# Point mutations in a minibinder against a Trichinella nativa BTB/POZ domain protein

The target was a putative BTB/POZ domain protein from Trichinella nativa.

Target sequence: MADSQDDLSTSAEECSPVNQNCILMRTAQRLEEFYRKGLMCDVCLITGHKRIQAHRVVLAAASDYFHALFTTNMKESLSDEVHIGSIDPDILEAIITYCYSGVIEVNEMNVENLFQGASMLQVPSVVDRCSELLIEKLHPSNCIGIRSFADRNGCDVLMDAAEKFVYVSK

Starting binder sequence: GPERISKEEIARLLRKLIRIDDDAEARRAARAFVKYALERVEGDEEVKKHLGKLKYMLTFEYPLEEIKGYMEKFIKFLEQ

Folding the sequences together gives this model.
């Protein structure tokens, strides 16, 4: 039962950051596996033609929208099903998968819808990824349009970058 | 689901869009076309990429001349 301290003392400096994160990495890998296999899921998200099985604790941890939804005494907080009709089904699935994997592809085809969906679900890391793509893509041909998009969506980081680009490109 | 749209029909509609001179009308028609076509293209990832590029150029307000230039490239792809 008791672990020997002698084995740990010689590698303490090298192992400390990695050893402190081992259980977190294993937990994350297992939760992603459970998601992909549909194991131990306790909520189903209903969106258009898609039904997405997931875990309340994971969604609440990754999303302030789901955090609020699942920690109140509202009917939705007690239901096995949650209806989300305002987000494109493929976009919702990508964001939910991101909550488990930390991986999401952002491209010209999906950036507008991903930005809006992630904003609604309050998943700021995805909003930031969308903003980073748009900042990278700034060009004289699109900078006024990107500025308009930032204004409509209240994205200060993107607005600041677009305004600086417009000023420099006059 | 909605009926599929052929590459020939996409090219025909793009040619009609290119002929619209009024900027606001051209953009409105182009956005309606992209939405319509994306709903009806299954399994053709290259066509989806081109439609996605058009959507991007419309969303971020590229000059109409550049959008129409891209439409011409898209037609060439469709007819190869």

All structures and mutation effects were predicted computationally, and none was measured.

## 1. Y62->H

Binder Y62, in the loop after helix 3, rested against target S141 and N142 and hydrogen-bonded to N142. With Y62->H, the binder was predicted to bind far less tightly, and the starting sequence remained the parent. The mutant could not be placed reliably on the target. Histidine is shorter and more polar than tyrosine, and probably could not reproduce its combination of packing and hydrogen bonding.

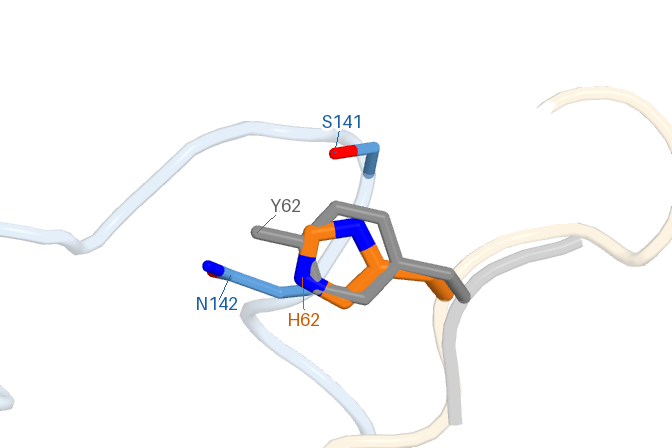
Y62->H beside target S141 and N142, with the old side chain in gray, the new one in orange and target residues in blue. The close-ups each come from a single predicted structure, whose polar contacts are dashed; the text counts only contacts that most of the models share.

## 2. E61->G

Binder E61, in the same loop, lay against target G145. The prediction for E61->G was reduced binding, and the mutation was dropped. G61 lost the G145 contact and only grazed target S141. Removing the side chain probably uncovered the surface at G145, and glycine may also have loosened the loop.

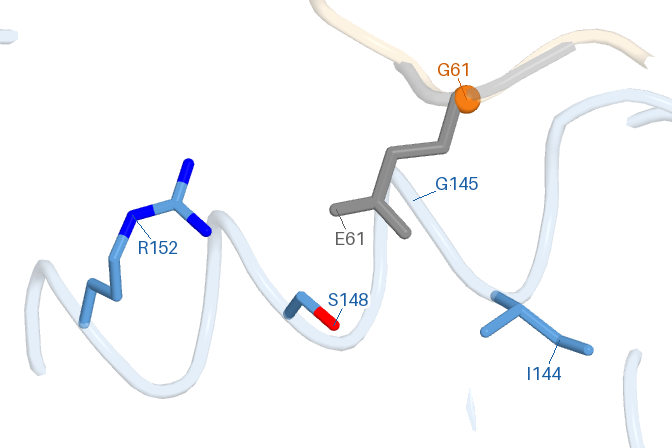
E61->G near target I144, G145, S148 and R152.

## 3. Y56->F

Binder Y56, on helix 3, contacted target E108 and V111. Predicted affinity improved with Y56->F, and this mutant became the parent sequence. F56 kept both contacts and also reached target L134 and K137, while binder K55 gained a hydrogen bond to the backbone of target M109. Burying a hydroxyl is costly unless it finds a partner, so its removal may have let the ring settle into this largely nonpolar site.

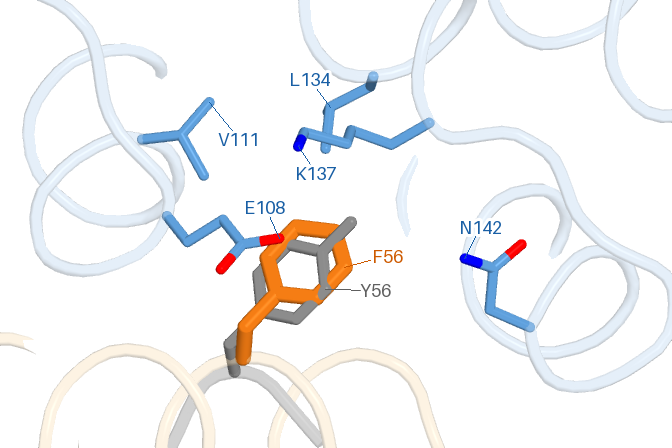
Y56->F among target E108, V111, L134, K137 and N142.

## 4. F60->L

Binder F60, at the end of helix 3, sat in a hydrophobic patch formed by target V111, L134, I146 and F149. The F60->L mutant was expected to bind far less avidly than the parent sequence and was discarded. L60 retained only the I146 contact, and the hydrogen bond from binder K55 to target M109 disappeared. Leucine, although hydrophobic, was apparently too small to span the patch.

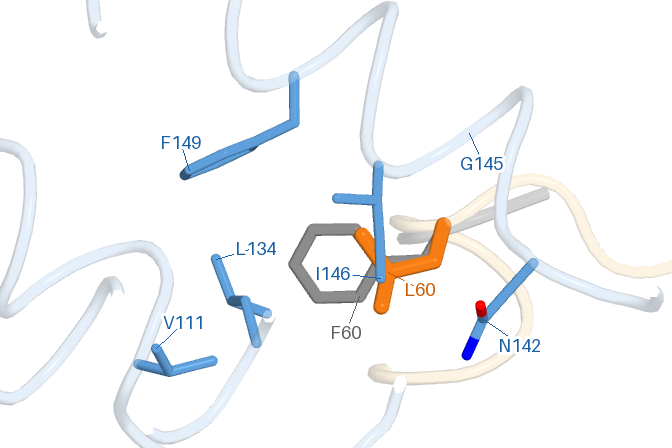
F60->L with target V111, L134, I146 and F149.

## 5. K55->F

Binder K55, on helix 3, hydrogen-bonded to the backbone of target M109. With K55->F, the modelled binder held the target less tightly, so lysine was retained. F55 lay against M109, but its side chain had no hydrogen-bond donor. The salt bridge from binder K53 to target E108 and the hydrogen bond from binder T59 to target E112 were also lost, suggesting that the ring disturbed the seating of the helix.

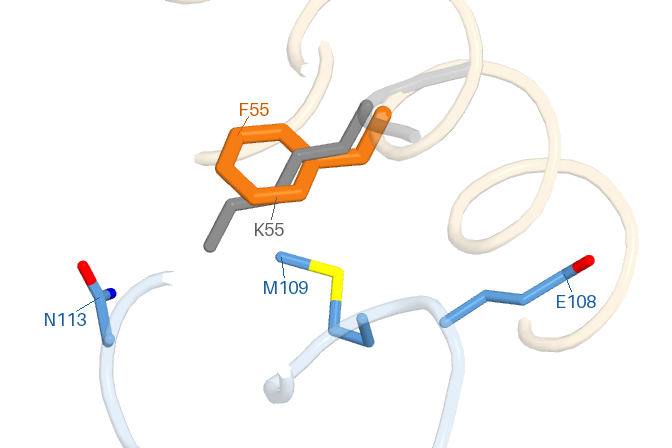
K55->F near target E108, M109 and N113.

## 6. F60->R

F60->R placed a charged side chain where the binder's phenylalanine had met target V111, L134, I146 and F149. The calculation indicated a large reduction in binding, and the parent sequence was kept. No dependable binding arrangement emerged. Arginine would probably have had to shed its surrounding water in a nonpolar patch that offered no compensating charge.

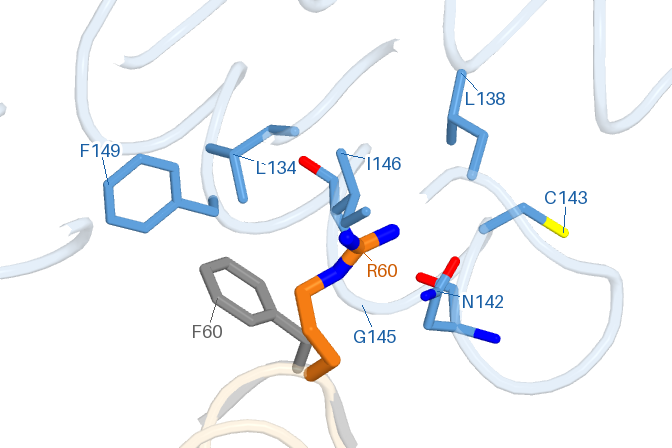
F60->R superimposed on the parent's pose, with target L134, N142, I146 and F149.

## 7. E61->D

E61->D shortened the acidic loop residue of the binder that covered target G145. Computed affinity was essentially maintained, and the mutation was not adopted. D61 still lay against G145. Together with the glycine mutant, this suggested that a side chain was useful here but that its exact length mattered little. The need for a negative charge was not tested separately.

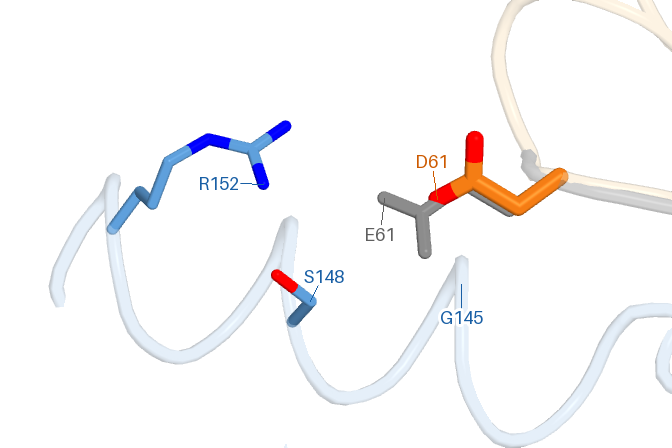
E61->D near target G145, S148 and R152.

## 8. K48->Y

Binder K48, on helix 3, made only glancing contact with target M109. The K48->Y mutant was predicted to bind about as well as the parent sequence, which stayed unchanged. Y48 made fuller contact with M109. Aromatic rings often pair well with methionine, but this contact may have been too peripheral to matter.

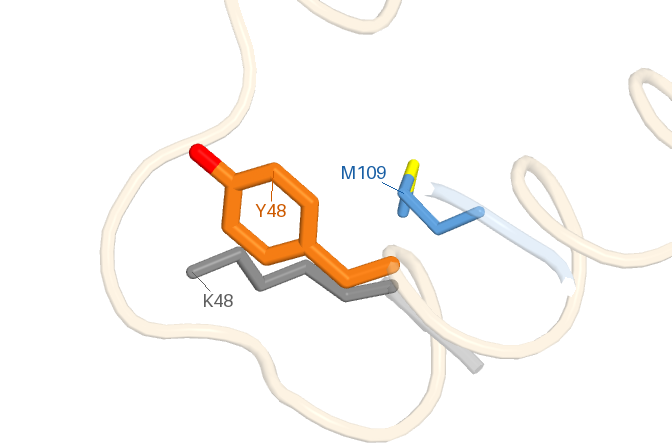
K48->Y beside target M109.

## 9. F56->L

Binder F56 contacted target E108, V111, L134 and K137 from helix 3. With F56->L, predicted binding was far weaker, and phenylalanine was kept. The mutant had no reliably predicted position on the target. Since both tyrosine and phenylalanine had supported a complex, the site probably needed a broad, flat ring that a branched aliphatic side chain could not replace.

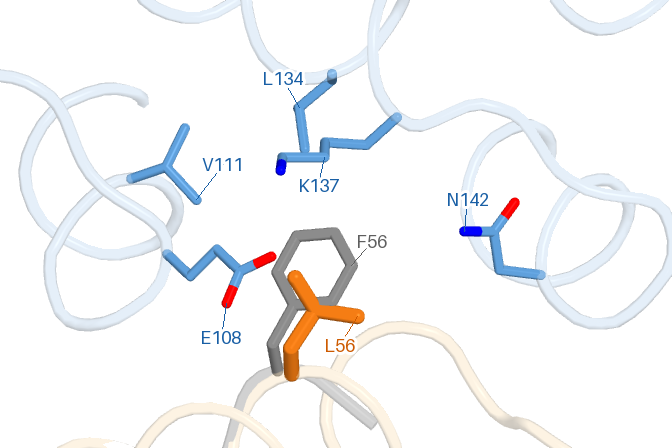
F56->L with target E108, V111, L134, K137 and N142.

## 10. G52->R

Binder G52, on helix 3, lightly touched target E108 and M109. The prediction for G52->R was a large loss of binding, and the mutation was rejected. R52 contacted M109, but the binder lost the K53 salt bridge to target E108, the F56 contact with target V111 and the T59 hydrogen bond to target E112. Glycine probably allowed a close approach that the bulky arginine obstructed.

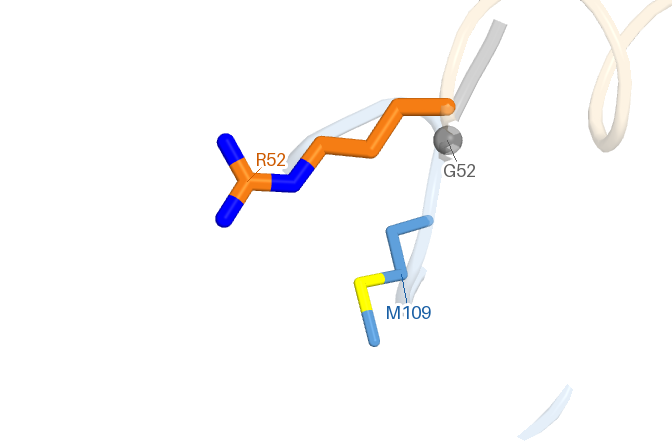
G52->R beside target M109.

## 11. F60->W

F60->W enlarged the binder ring that lay against target V111, L134, I146 and F149. Modelled affinity worsened sharply, and the parent sequence was retained. W60 kept L134, I146 and F149 but exchanged V111 for target E112. Binder T59 lost its hydrogen bond to E112, and binder E61 left target G145. The larger ring probably displaced its neighbors. With leucine and arginine also disfavored, the patch appeared selective for both shape and nonpolar character.

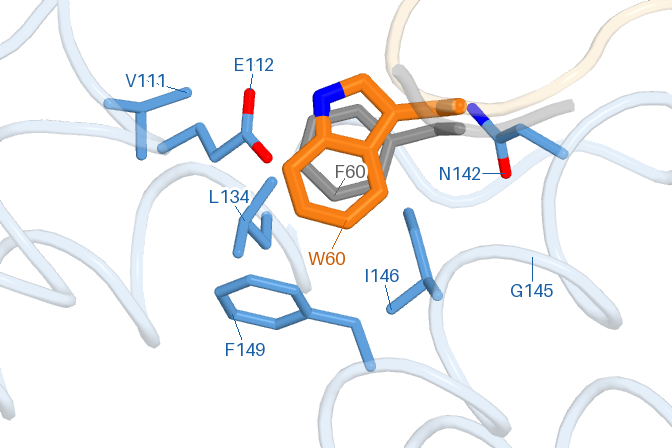
F60->W among target V111, E112, L134, G145, I146 and F149.

## 12. P63->F

Binder P63, in the loop preceding helix 4, rested on target S141. The P63->F mutant was expected to bind less avidly than the parent sequence and was not carried forward. Despite its size, F63 only brushed S141. A large hydrophobic ring was probably difficult to accommodate beside this small polar residue.

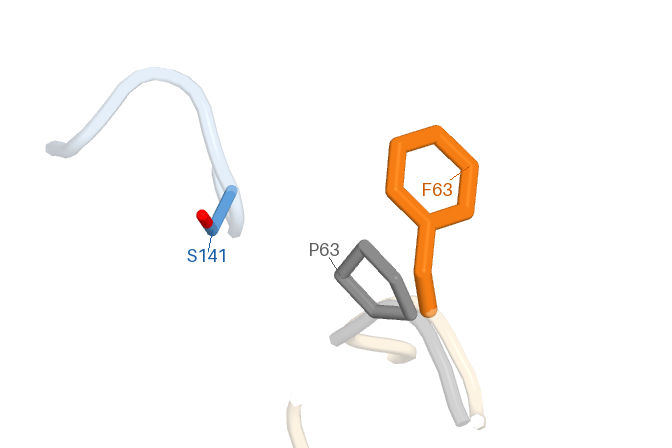
P63->F beside target S141.

## 13. P63->A

P63->A replaced the same binder proline, which contacted target S141, with a small side chain. The binder was predicted to bind about as tightly as before, and proline stayed in the parent sequence. A63 made no persistent contact with the target. Neither the S141 contact nor proline's rigidity therefore seemed essential, which pointed to bulk as the likelier problem with phenylalanine.

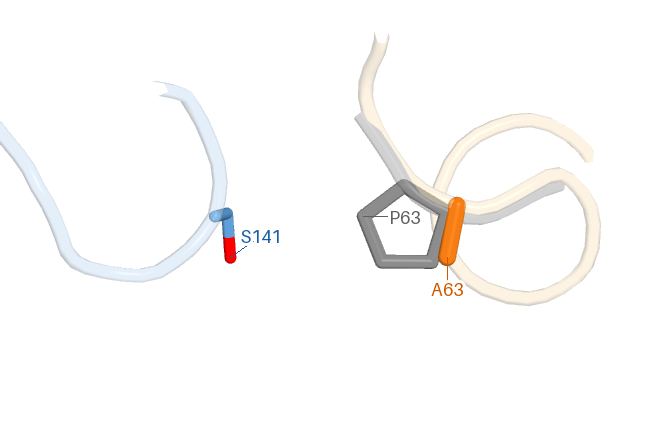
P63->A beside target S141.

## 14. L38->V

Binder L38, on helix 2, lay against target M109. The calculation for L38->V indicated enhanced binding, and the mutant became the parent sequence, now carrying Y56->F + L38->V. V38 also contacted M109, so the contacts did not explain the gain. The shorter side chain may have fitted more comfortably against the methionine or the rest of the binder.

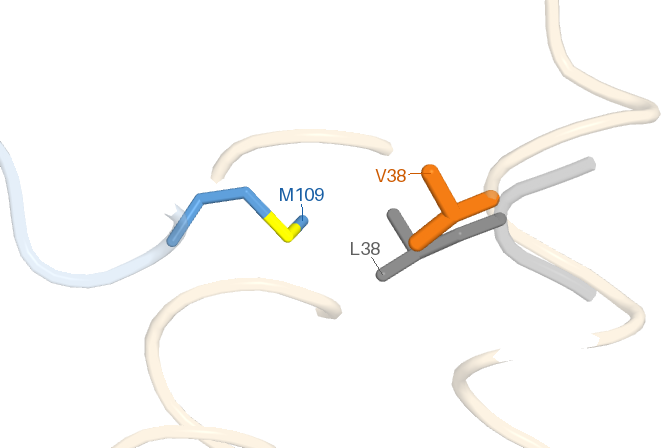
L38->V beside target M109.

## 15. L51->N

Binder L51, on helix 3, had only marginal contact with target M109. Predicted affinity fell steeply with L51->N, and leucine was retained. N51 had no lasting target contact. Binder V38 and K55 both lost their packing against M109, and K55 also lost its hydrogen bond to that residue's backbone. L51 probably supported the binder surface around M109, a role for which polar asparagine, a poor helix former, was ill suited.

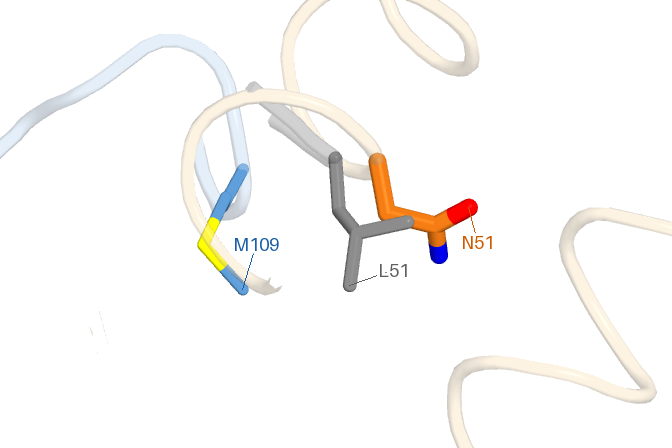
L51->N near target M109.

## 16. T59->V

Binder T59, on helix 3, both contacted and hydrogen-bonded to target E112. The T59->V mutant was expected to bind much as the parent sequence did and was not adopted. Valine, similar in shape but lacking the hydroxyl, preserved the contact without the hydrogen bond. That bond thus appeared dispensable, and its loss in earlier mutants was more likely a sign of a shifted interface than the main cause of their weaker predicted binding.

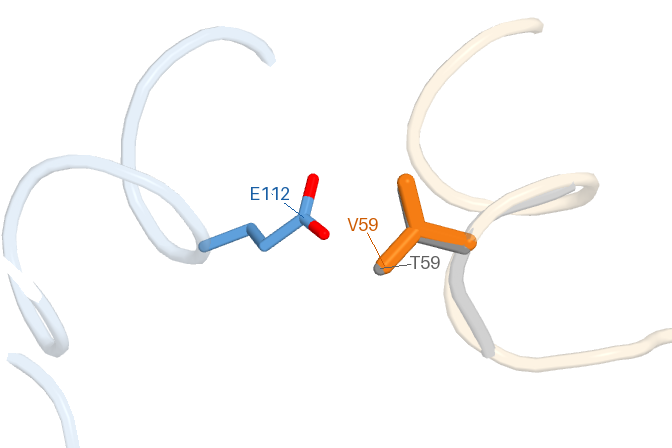
T59->V beside target E112.

## 17. Y70->H

Binder Y70, on helix 4, had no consistent contact with the target. With Y70->H, the modelled binder held the target about as tightly, and the parent sequence was unchanged. H70 likewise stayed clear of the target. The same substitution had been strongly disfavored at binder position 62, probably because that tyrosine engaged the target directly.

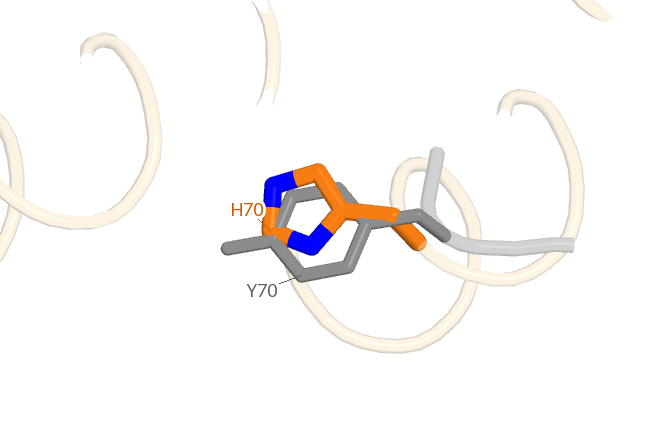
Y70->H, with no target residue close enough to be drawn.

## 18. K16->E

Binder K16, on helix 1, lay outside the interface. K16->E had no appreciable effect on predicted binding and was not carried forward. E16 also formed no stable target contact. The charge reversal was probably too distant from the target to influence the interaction.

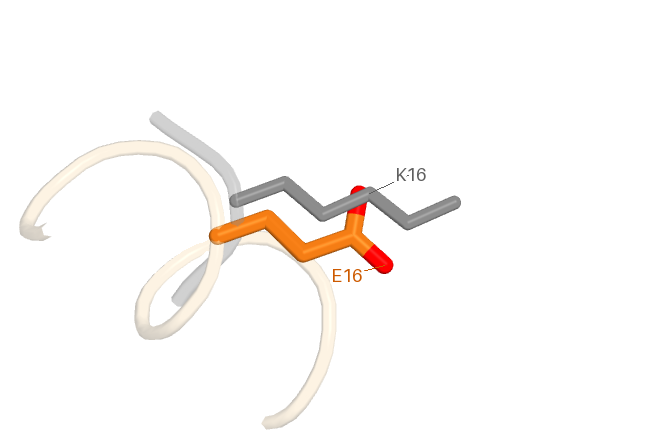
K16->E, with no target residue near enough to be shown.

## Final design and target preferences

The best design carried Y56->F + L38->V. It was predicted to bind far better than the starting sequence, and its interface was modelled with confidence.

Final binder sequence: GPERISKEEIARLLRKLIRIDDDAEARRAARAFVKYAVERVEGDEEVKKHLGKLKFMLTFEYPLEEIKGYMEKFIKFLEQ

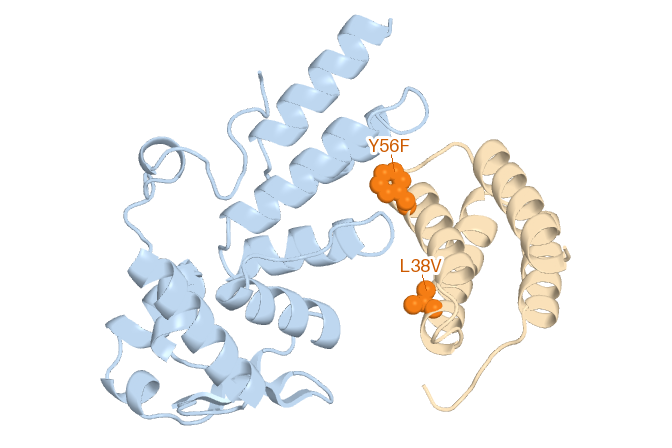
The final complex, with the target in pale blue, the binder in pale orange and the side chains that differ from the start as orange spheres.

The predictions favored two phenylalanines on binder helix 3 as the core of the interface. F56 met target E108, V111, L134 and K137, and was preferred to tyrosine and strongly preferred to leucine. F60 covered target V111, L134, I146 and F149, where smaller, larger and charged replacements were all heavily disfavored.

Around target M109, the predictions favored a compact hydrophobic valine at binder position 38, a supporting leucine at 51, glycine at 52 and a lysine at 55 able to hydrogen-bond to the target backbone. Binder K53 formed a salt bridge with target E108, and binder E66 hydrogen-bonded to target S141, although neither was tested by mutation. In the binder loop, Y62 was favored against target S141 and N142, and either acidic residue served at position 61 over target G145. Binder positions 16, 48, 59 and 70 tolerated the substitutions tried.

Overall, the predictions favored preserving the rings at binder positions 56, 60 and 62, while avoiding bulk at 52 and 63, a polar residue at 51, an aromatic replacement at 55 and removal of the side chain at 61.